Client: The target is a DUF222 domain-containing protein, with this sequence: MPELARAITAGAVRLAAATAAWLRLVAEFDDRGGWHGVGINSCAHWLAWQCGMAPVTTREHVRVARALRGLPEIAAAFGTGRLSYAKVRALTRIAAPDCEAALLEFALSATASQTERFCRAWRRADGPCQMVCVRARGPSLRLVPQLGARCDCDR

The starting minibinder is: MKELKKQLKKVITRRNKKQLLWVLMQYFTKFVKNGKLTDEEGEKFLNDIEEVFSKKNRKLMGKLFGEYIPELKKSKEVWDELLDVVFDVMD

Predicted starting complex, target first:
Amino acid sequence: MPELARAITAGAVRLAAATAAWLRLVAEFDDRGGWHGVGINSCAHWLAWQCGMAPVTTREHVRVARALRGLPEIAAAFGTGRLSYAKVRALTRIAAPDCEAALLEFALSATASQTERFCRAWRRADGPCQMVCVRARGPSLRLVPQLGARCDCDR
Amino acid sequence: MKELKKQLKKVITRRNKKQLLWVLMQYFTKFVKNGKLTDEEGEKFLNDIEEVFSKKNRKLMGKLFGEYIPELKKSKEVWDELLDVVFDVMD
């Protein structure tokens, strides 16, 4: 049993590292506009069509890929398989350069569930971060019209 | 631990709910790394934080600090101010 447990753990590390490498390709492809073509309206649309993934999944992958360009420490840990994708996905919703090191240390000490719960609590502590936030758009109670966009904490 | 106490003083000074959550996260990280929390205790710690921040439960906040961060009780001034700040911020 110990050999099988080590093999499973090593496999999880390799899967996380492979996901990191793949998302680096996605970020470069997105940045260079490689997805543009007849009938293609976004990088996520291209990924869903070309790679057989659900659109909600590809939109999340593109969001994470973009965020990791600004998070070198988290990206490095992800690239070596020290962070699972579930943890990285949660961290990228709240991380900024000035808090990145502490968030990484926390995520390495926590489960994926604990990481996700902290990140949700963090976002809720300042109130909702939504592009439909009435205060961010001008006159009181007006909503953001942008399709699916997140508020300033996304970027 | 000196860095965490410095951050806690910022919570008291700035009366900032996000800063408080940040400090609690760093205490969690240190306790897990030092082996002072079991897996079950870690889950309870996060459940209590979520309940405190969602329901503004002052009694549970006091219990949370007293059970998980006992060094906060070394100074009555810090303890009383922290509880008042947390309660005010959550309203």

Consultant: Every structure and change in binding discussed here is a computed prediction, not a measurement.

Client: The first trial is R14K. How does predicted affinity change?

Consultant: Predicted affinity holds steady. Neither arginine nor lysine at this position in the binder's first helix has a lasting contact with the target, and the charge is preserved. The starting design remains the best design so far.

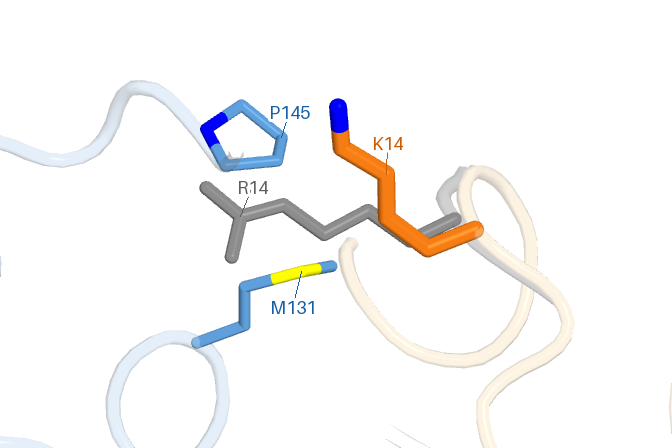
R14K near target Met131 and Pro145, with the old side chain in gray, the new one in orange and target residues in blue. Each close-up shows one of several predicted models, with close polar atoms joined by dashes; the text goes by what most predictions agree on, which may be fewer bonds.

Client: Would a variant with K18F and F28V bind better or worse?

Consultant: Far worse, by prediction, so both edits are dropped. In the binder's second helix, Lys18 hydrogen-bonds to the backbone of target Trp122, while binder Phe28 rests against target Phe106 and Ala110. A phenylalanine side chain cannot donate a hydrogen bond, and valine offers less nonpolar surface. Either could matter, but the variant cannot be placed reliably on the target.

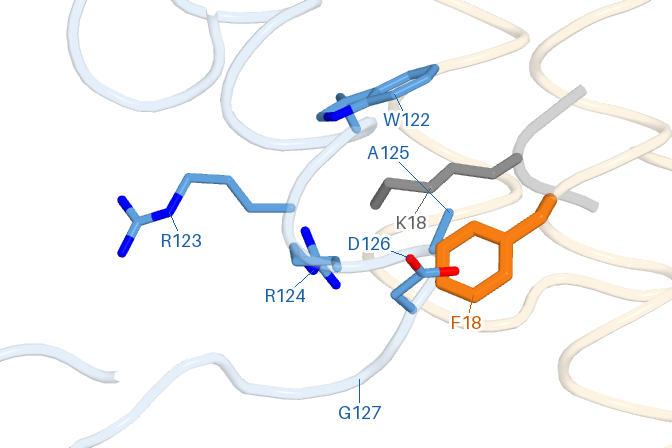
K18F overlaid on the earlier design's pose, near target Trp122, Ala125 and Asp126.

Client: Is binding diminished in the R15K variant?

Consultant: No, predicted binding is about the same. Binder Arg15 lies in a loop without a stable target contact, and lysine only grazes target Asp126 and Gly127. The edit is not kept.

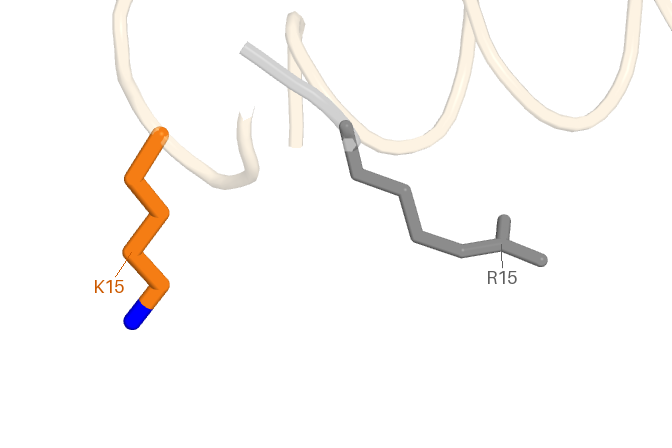
R15K, with no target residue close enough to be drawn.

Client: Is K18F with F28L harmful or helpful to the complex?

Consultant: Very harmful in the prediction, and neither is kept. Leucine is larger than valine, yet again no dependable binding arrangement emerges. The shared K18F edit is a suspect, but both failures also remove the binder's Phe28 ring from beside target Phe106, so the blame cannot be assigned.

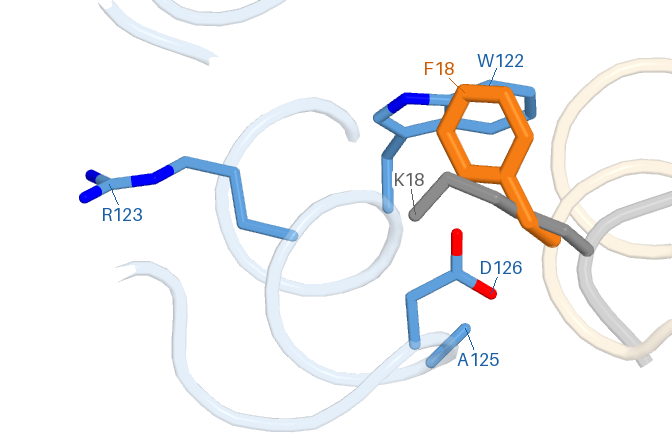
K18F overlaid on the earlier design's pose, beside target Trp122, Arg123, Ala125 and Asp126.

Client: Assume K18R and L21M are introduced. Is binding predicted to drop?

Consultant: Yes, it is predicted to drop, so the starting design stays. Binder Arg18 keeps the backbone hydrogen bond to target Trp122 and adds a salt bridge to Asp126, but loses Ala125. Binder Met21 meets target Phe118, Ala121 and Trp122, as leucine does. The binder shifts, and the extra charge pair is evidently not enough to improve it.

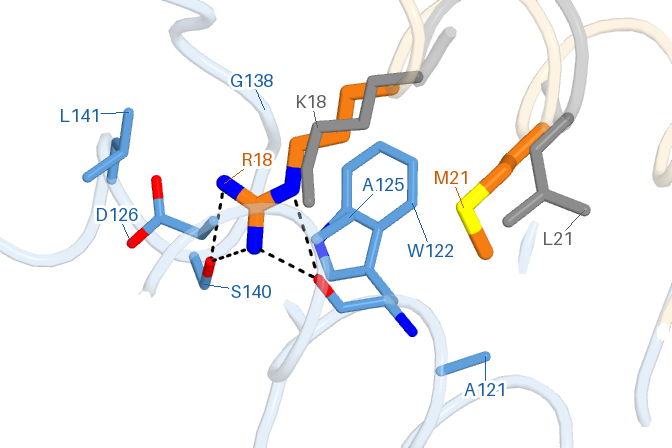
K18R and L21M, with target Ala121, Trp122, Ala125 and Asp126.

Client: Describe the change in predicted affinity from G42A.

Consultant: Predicted affinity rises, making this the best design so far. Both glycine and alanine, in the binder's third helix, merely brush target Gln114, so contacts do not explain the gain. Alanine favors helices more than glycine does and may steady this one.

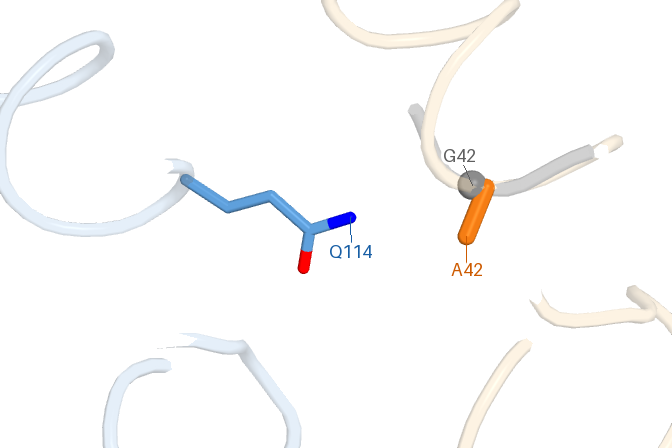
G42A beside target Gln114.

Client: Would Q19A bind better or worse than the best design so far?

Consultant: Neither; predicted binding is about the same, and the edit is left out. Gln19, in the binder's second helix, lies against target Val132, whereas alanine just skims target Met131. The glutamine's contact appears dispensable.

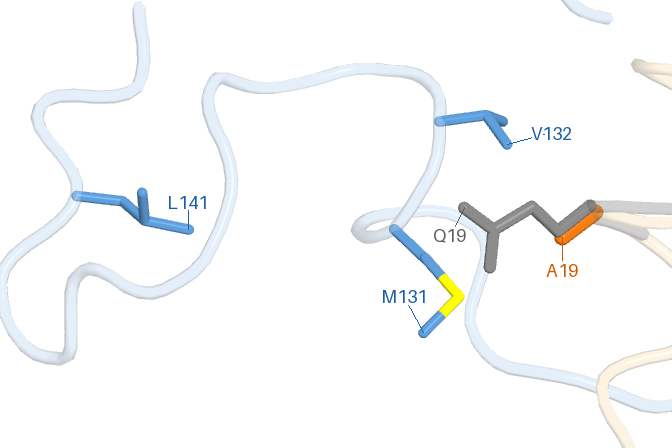
Q19A, with target Met131, Val132 and Leu141.

Client: Is binding diminished with V23N, M25Q and E50D together?

Consultant: Yes, predicted binding is greatly diminished, and all are discarded. The variant has no trustworthy placement. Beforehand, binder Met25 nestles against target Ala102, Phe106 and Phe118, a nonpolar patch that probably suits glutamine poorly. Binder Glu50 forms a salt bridge with target Arg117, which the shorter aspartate might struggle to reach. Binder Val23 has no regular target contact, though asparagine could weaken its helix. These effects cannot be separated.

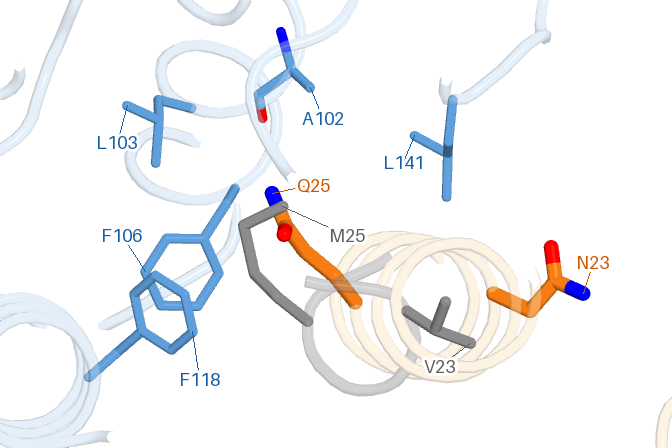
M25Q and V23N overlaid on the earlier design's pose, with target Ala102, Leu103, Phe106 and Phe118.

Client: Is L46M with V52A harmful or helpful?

Consultant: Helpful, the prediction says, and both third-helix edits carry forward. Binder Leu46 meets only target Gln114, while methionine also reaches Phe106 and Phe118 as the binder shifts. Its longer, flexible side chain plausibly fits these rings better. Binder position 52 stays off the interface, but its edit may contribute too.

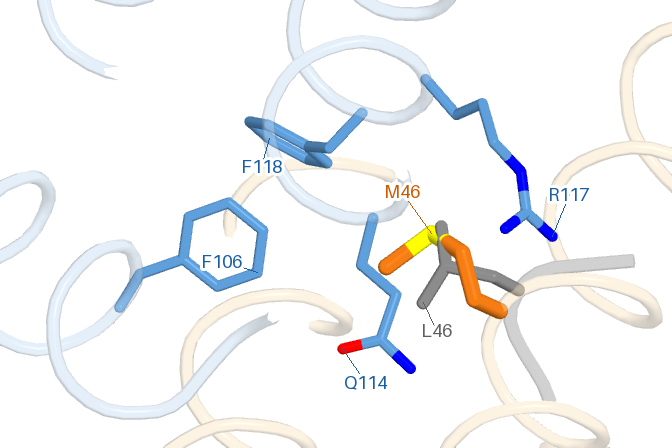
L46M, with target Phe106, Gln114, Arg117 and Phe118.

Client: Suppose L21F and K33R are introduced. Is binding predicted to drop?

Consultant: Yes, it is predicted to drop sharply, so neither stays. Binder Phe21 retains leucine's target partners Phe118, Ala121 and Trp122, and binder Arg33 retains the salt bridge to target Glu105. However, the binder moves: its Trp22 leaves target Cys99 and its Met25 leaves target Ala102. New contacts, including hydrogen bonds to the backbone of target Val132 and Val134, do not compensate. The bulkier ring may force the move, though it is not tested alone.

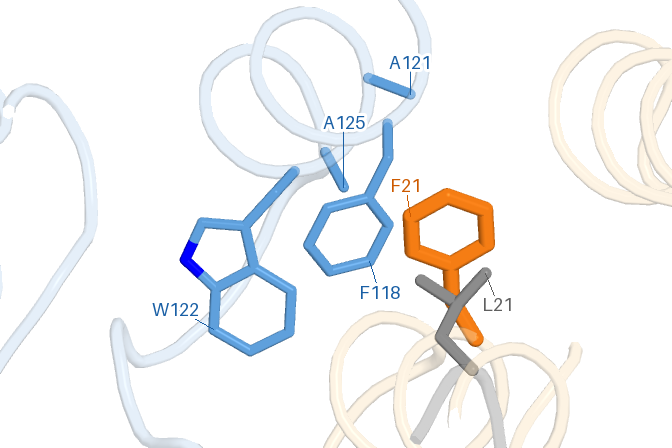
L21F, with target Phe118, Ala121, Trp122 and Ala125.

Client: What happens to predicted affinity with F28I and M46W?

Consultant: Predicted affinity falls steeply, and the pair is rejected. Binder Phe28 and Met46 both lean on target Phe106 beforehand, while the variant finds no convincing fit. Branched isoleucine may cover that surface poorly, or tryptophan may crowd it.

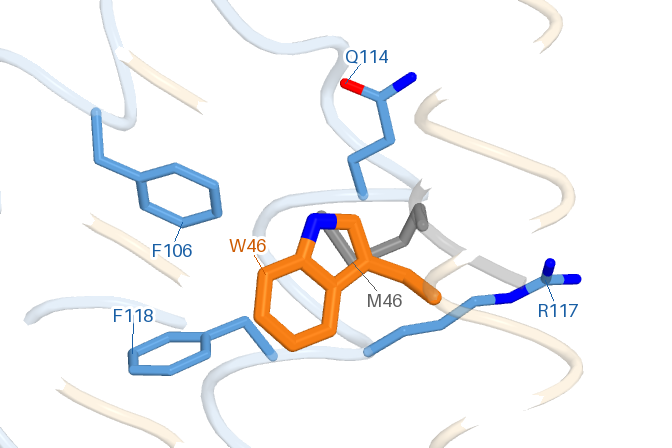
M46W, with target Phe106, Gln114, Arg117 and Phe118.

Client: Would K18H with E43D bind better or worse?

Consultant: Better, as modelled, and both are kept. Binder His18 preserves the backbone hydrogen bond to target Trp122 and exchanges the one to Ala125 for one to Asp126. In the third helix, binder Asp43 still hydrogen-bonds to target Gln114 but loses the salt bridge to Arg117. The binder shifts, bringing its Phe28 against target Gln114. Histidine's compact polar ring may suit its site, but either edit could drive the gain.

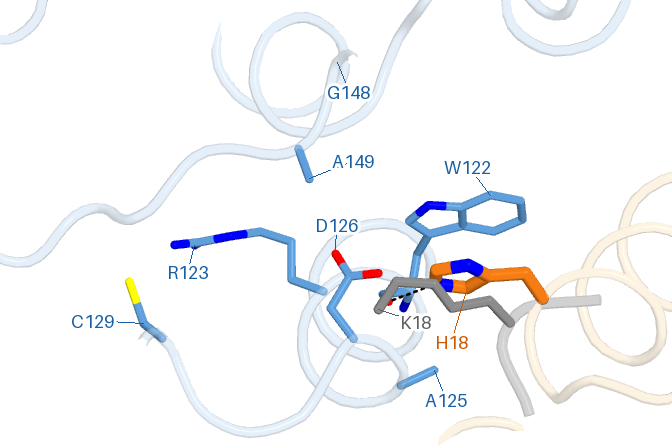
K18H, with target Trp122, Ala125 and Asp126.

Client: Is binding diminished in a variant with K17G and Q26K?

Consultant: Yes, predicted binding is diminished, and these second-helix edits are set aside. Binder Lys17 rests on target Ala125, which glycine hardly reaches. Binder Gln26 only grazes target Ala102, and lysine adds just a glancing contact with target Glu105. As the binder moves, its Glu50 gains target Arg120, but its His18, Trp22 and Lys33 lose their close fit with target Asp126, Trp122 and Glu105, respectively. Glycine may loosen the helix, although Q26K could share the blame.

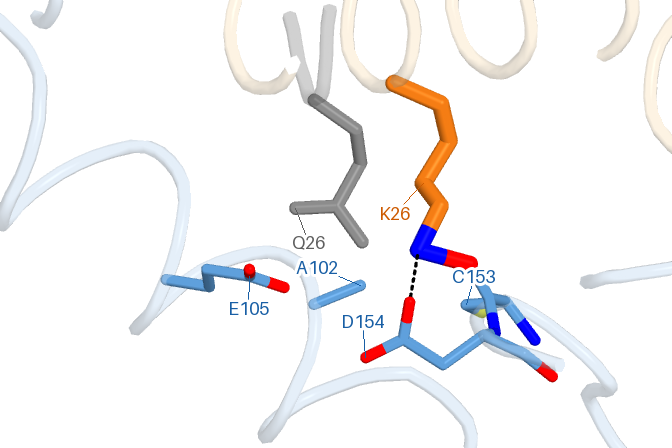
Q26K, with target Ala102 and Glu105.

Client: Is K17G with H18K harmful or helpful?

Consultant: Harmful to predicted binding, so neither is adopted. In a shifted arrangement, both new binder residues form backbone-to-backbone hydrogen bonds with target Asp126. Binder Lys18 also bonds to the backbone of target Trp122 and Ala125 and reaches Gly127 and Cys129. These contacts do not explain the decline; glycine's flexibility or the loss of histidine's ring might.

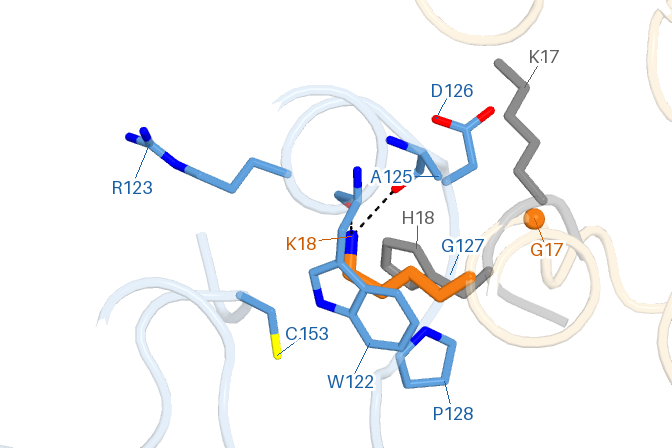
H18K and K17G, with target Trp122, Ala125, Asp126 and Gly127.

Client: Assume K10N, Q19A and E40K are introduced. Is binding predicted to drop?

Consultant: No, it is predicted to rise, and all three join the best design so far. They sit in the binder's first, second and third helices, respectively, and none holds a target contact before or after. The binder shifts, but the contacts offer no explanation. Q19A alone is neutral in the earlier design, which hints at a role for the others.

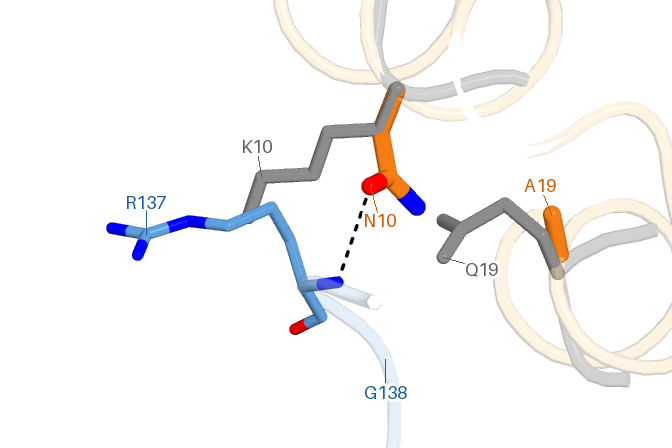
K10N and Q19A, with target Arg137 and Gly138.

Client: How does predicted affinity respond to N10K and M46L?

Consultant: Predicted affinity falls a long way, so both reversions are dropped. Binder Met46 spans target Phe106, Gln114, Arg117 and Phe118, whereas leucine keeps only Gln114. Binder Phe28 also loses target Gln114. This fits the earlier gain with methionine, although binder position 10, away from the interface, could act indirectly.

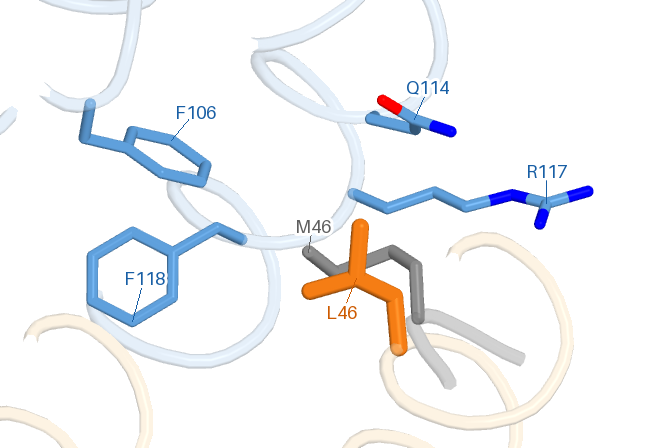
M46L, with target Phe106, Gln114, Arg117 and Phe118.

Client: Would H18K with Q26K bind better or worse than the best design so far?

Consultant: Far worse, by prediction, and neither is retained. Binder Lys18 keeps the backbone hydrogen bond to target Trp122, but loses histidine's additional bond to that residue and its contact with Asp126. Binder Lys26 gives up glutamine's faint touch on target Ala102, and the shifted binder's Met25 leaves target Leu103. Histidine again looks preferable, though Q26K also appears in another losing pair.

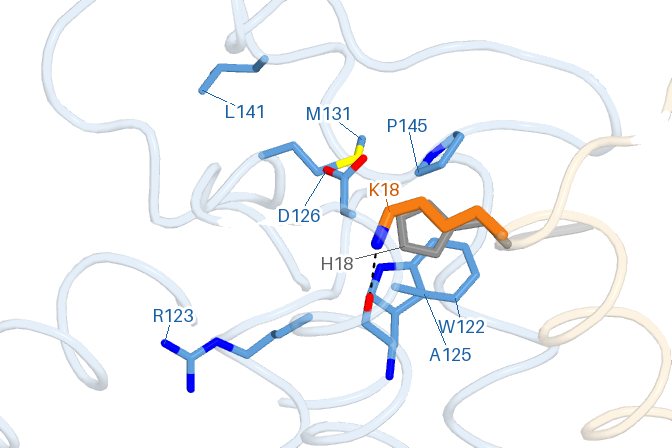
H18K, with target Trp122, Ala125 and Asp126.

Client: Which design is best overall?

Consultant: The one carrying K10N, K18H, Q19A, E40K, G42A, E43D, L46M and V52A. It is predicted to bind far better than the start, with a confidently modelled interface. Its sequence is: MKELKKQLKNVITRRNKHALLWVLMQYFTKFVKNGKLTDKEADKFMNDIEEAFSKKNRKLMGKLFGEYIPELKKSKEVWDELLDVVFDVMD

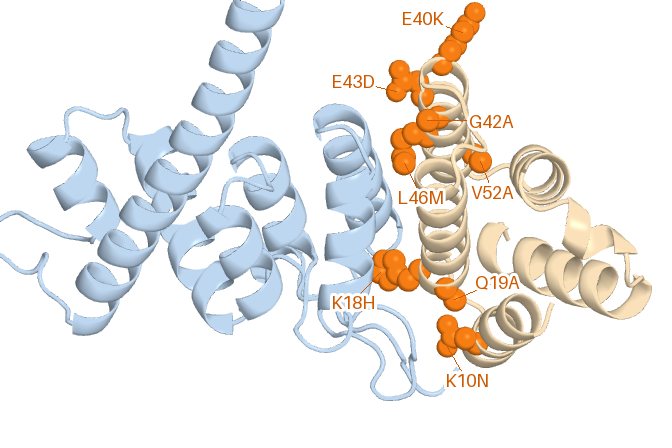
The whole final complex, with the target in pale blue, the binder in pale orange and side chains that differ from the start as orange spheres.

Client: What does this target want from a binder?

Consultant: The predictions favor a nonpolar helical face, made of binder Leu21, Trp22, Met25 and Phe28, covering the target's patch around Phe106, Phe118 and Trp122. Binder Thr29 and Val32 extend that face, and a long, flexible Met46 joins it from the third helix.

Around it, they favor polar partners: binder His18 hydrogen-bonding to target Trp122, binder Asp43 to target Gln114 and binder Asn47 to target Arg117. Opposite charges pair binder Lys33 with target Glu105, and binder Glu50 with target Arg117 and Arg120. Alanine is preferred to glycine at binder position 42, the only gain traced to a single edit.

The warnings all come from combined edits, so each is tentative. In the binder, the predictions disfavor phenylalanine at 18 or 21, glutamine at 25, smaller side chains at 28, leucine or tryptophan at 46, glycine at 17 and lysine at 26. Extra contacts alone do not guarantee better predicted binding.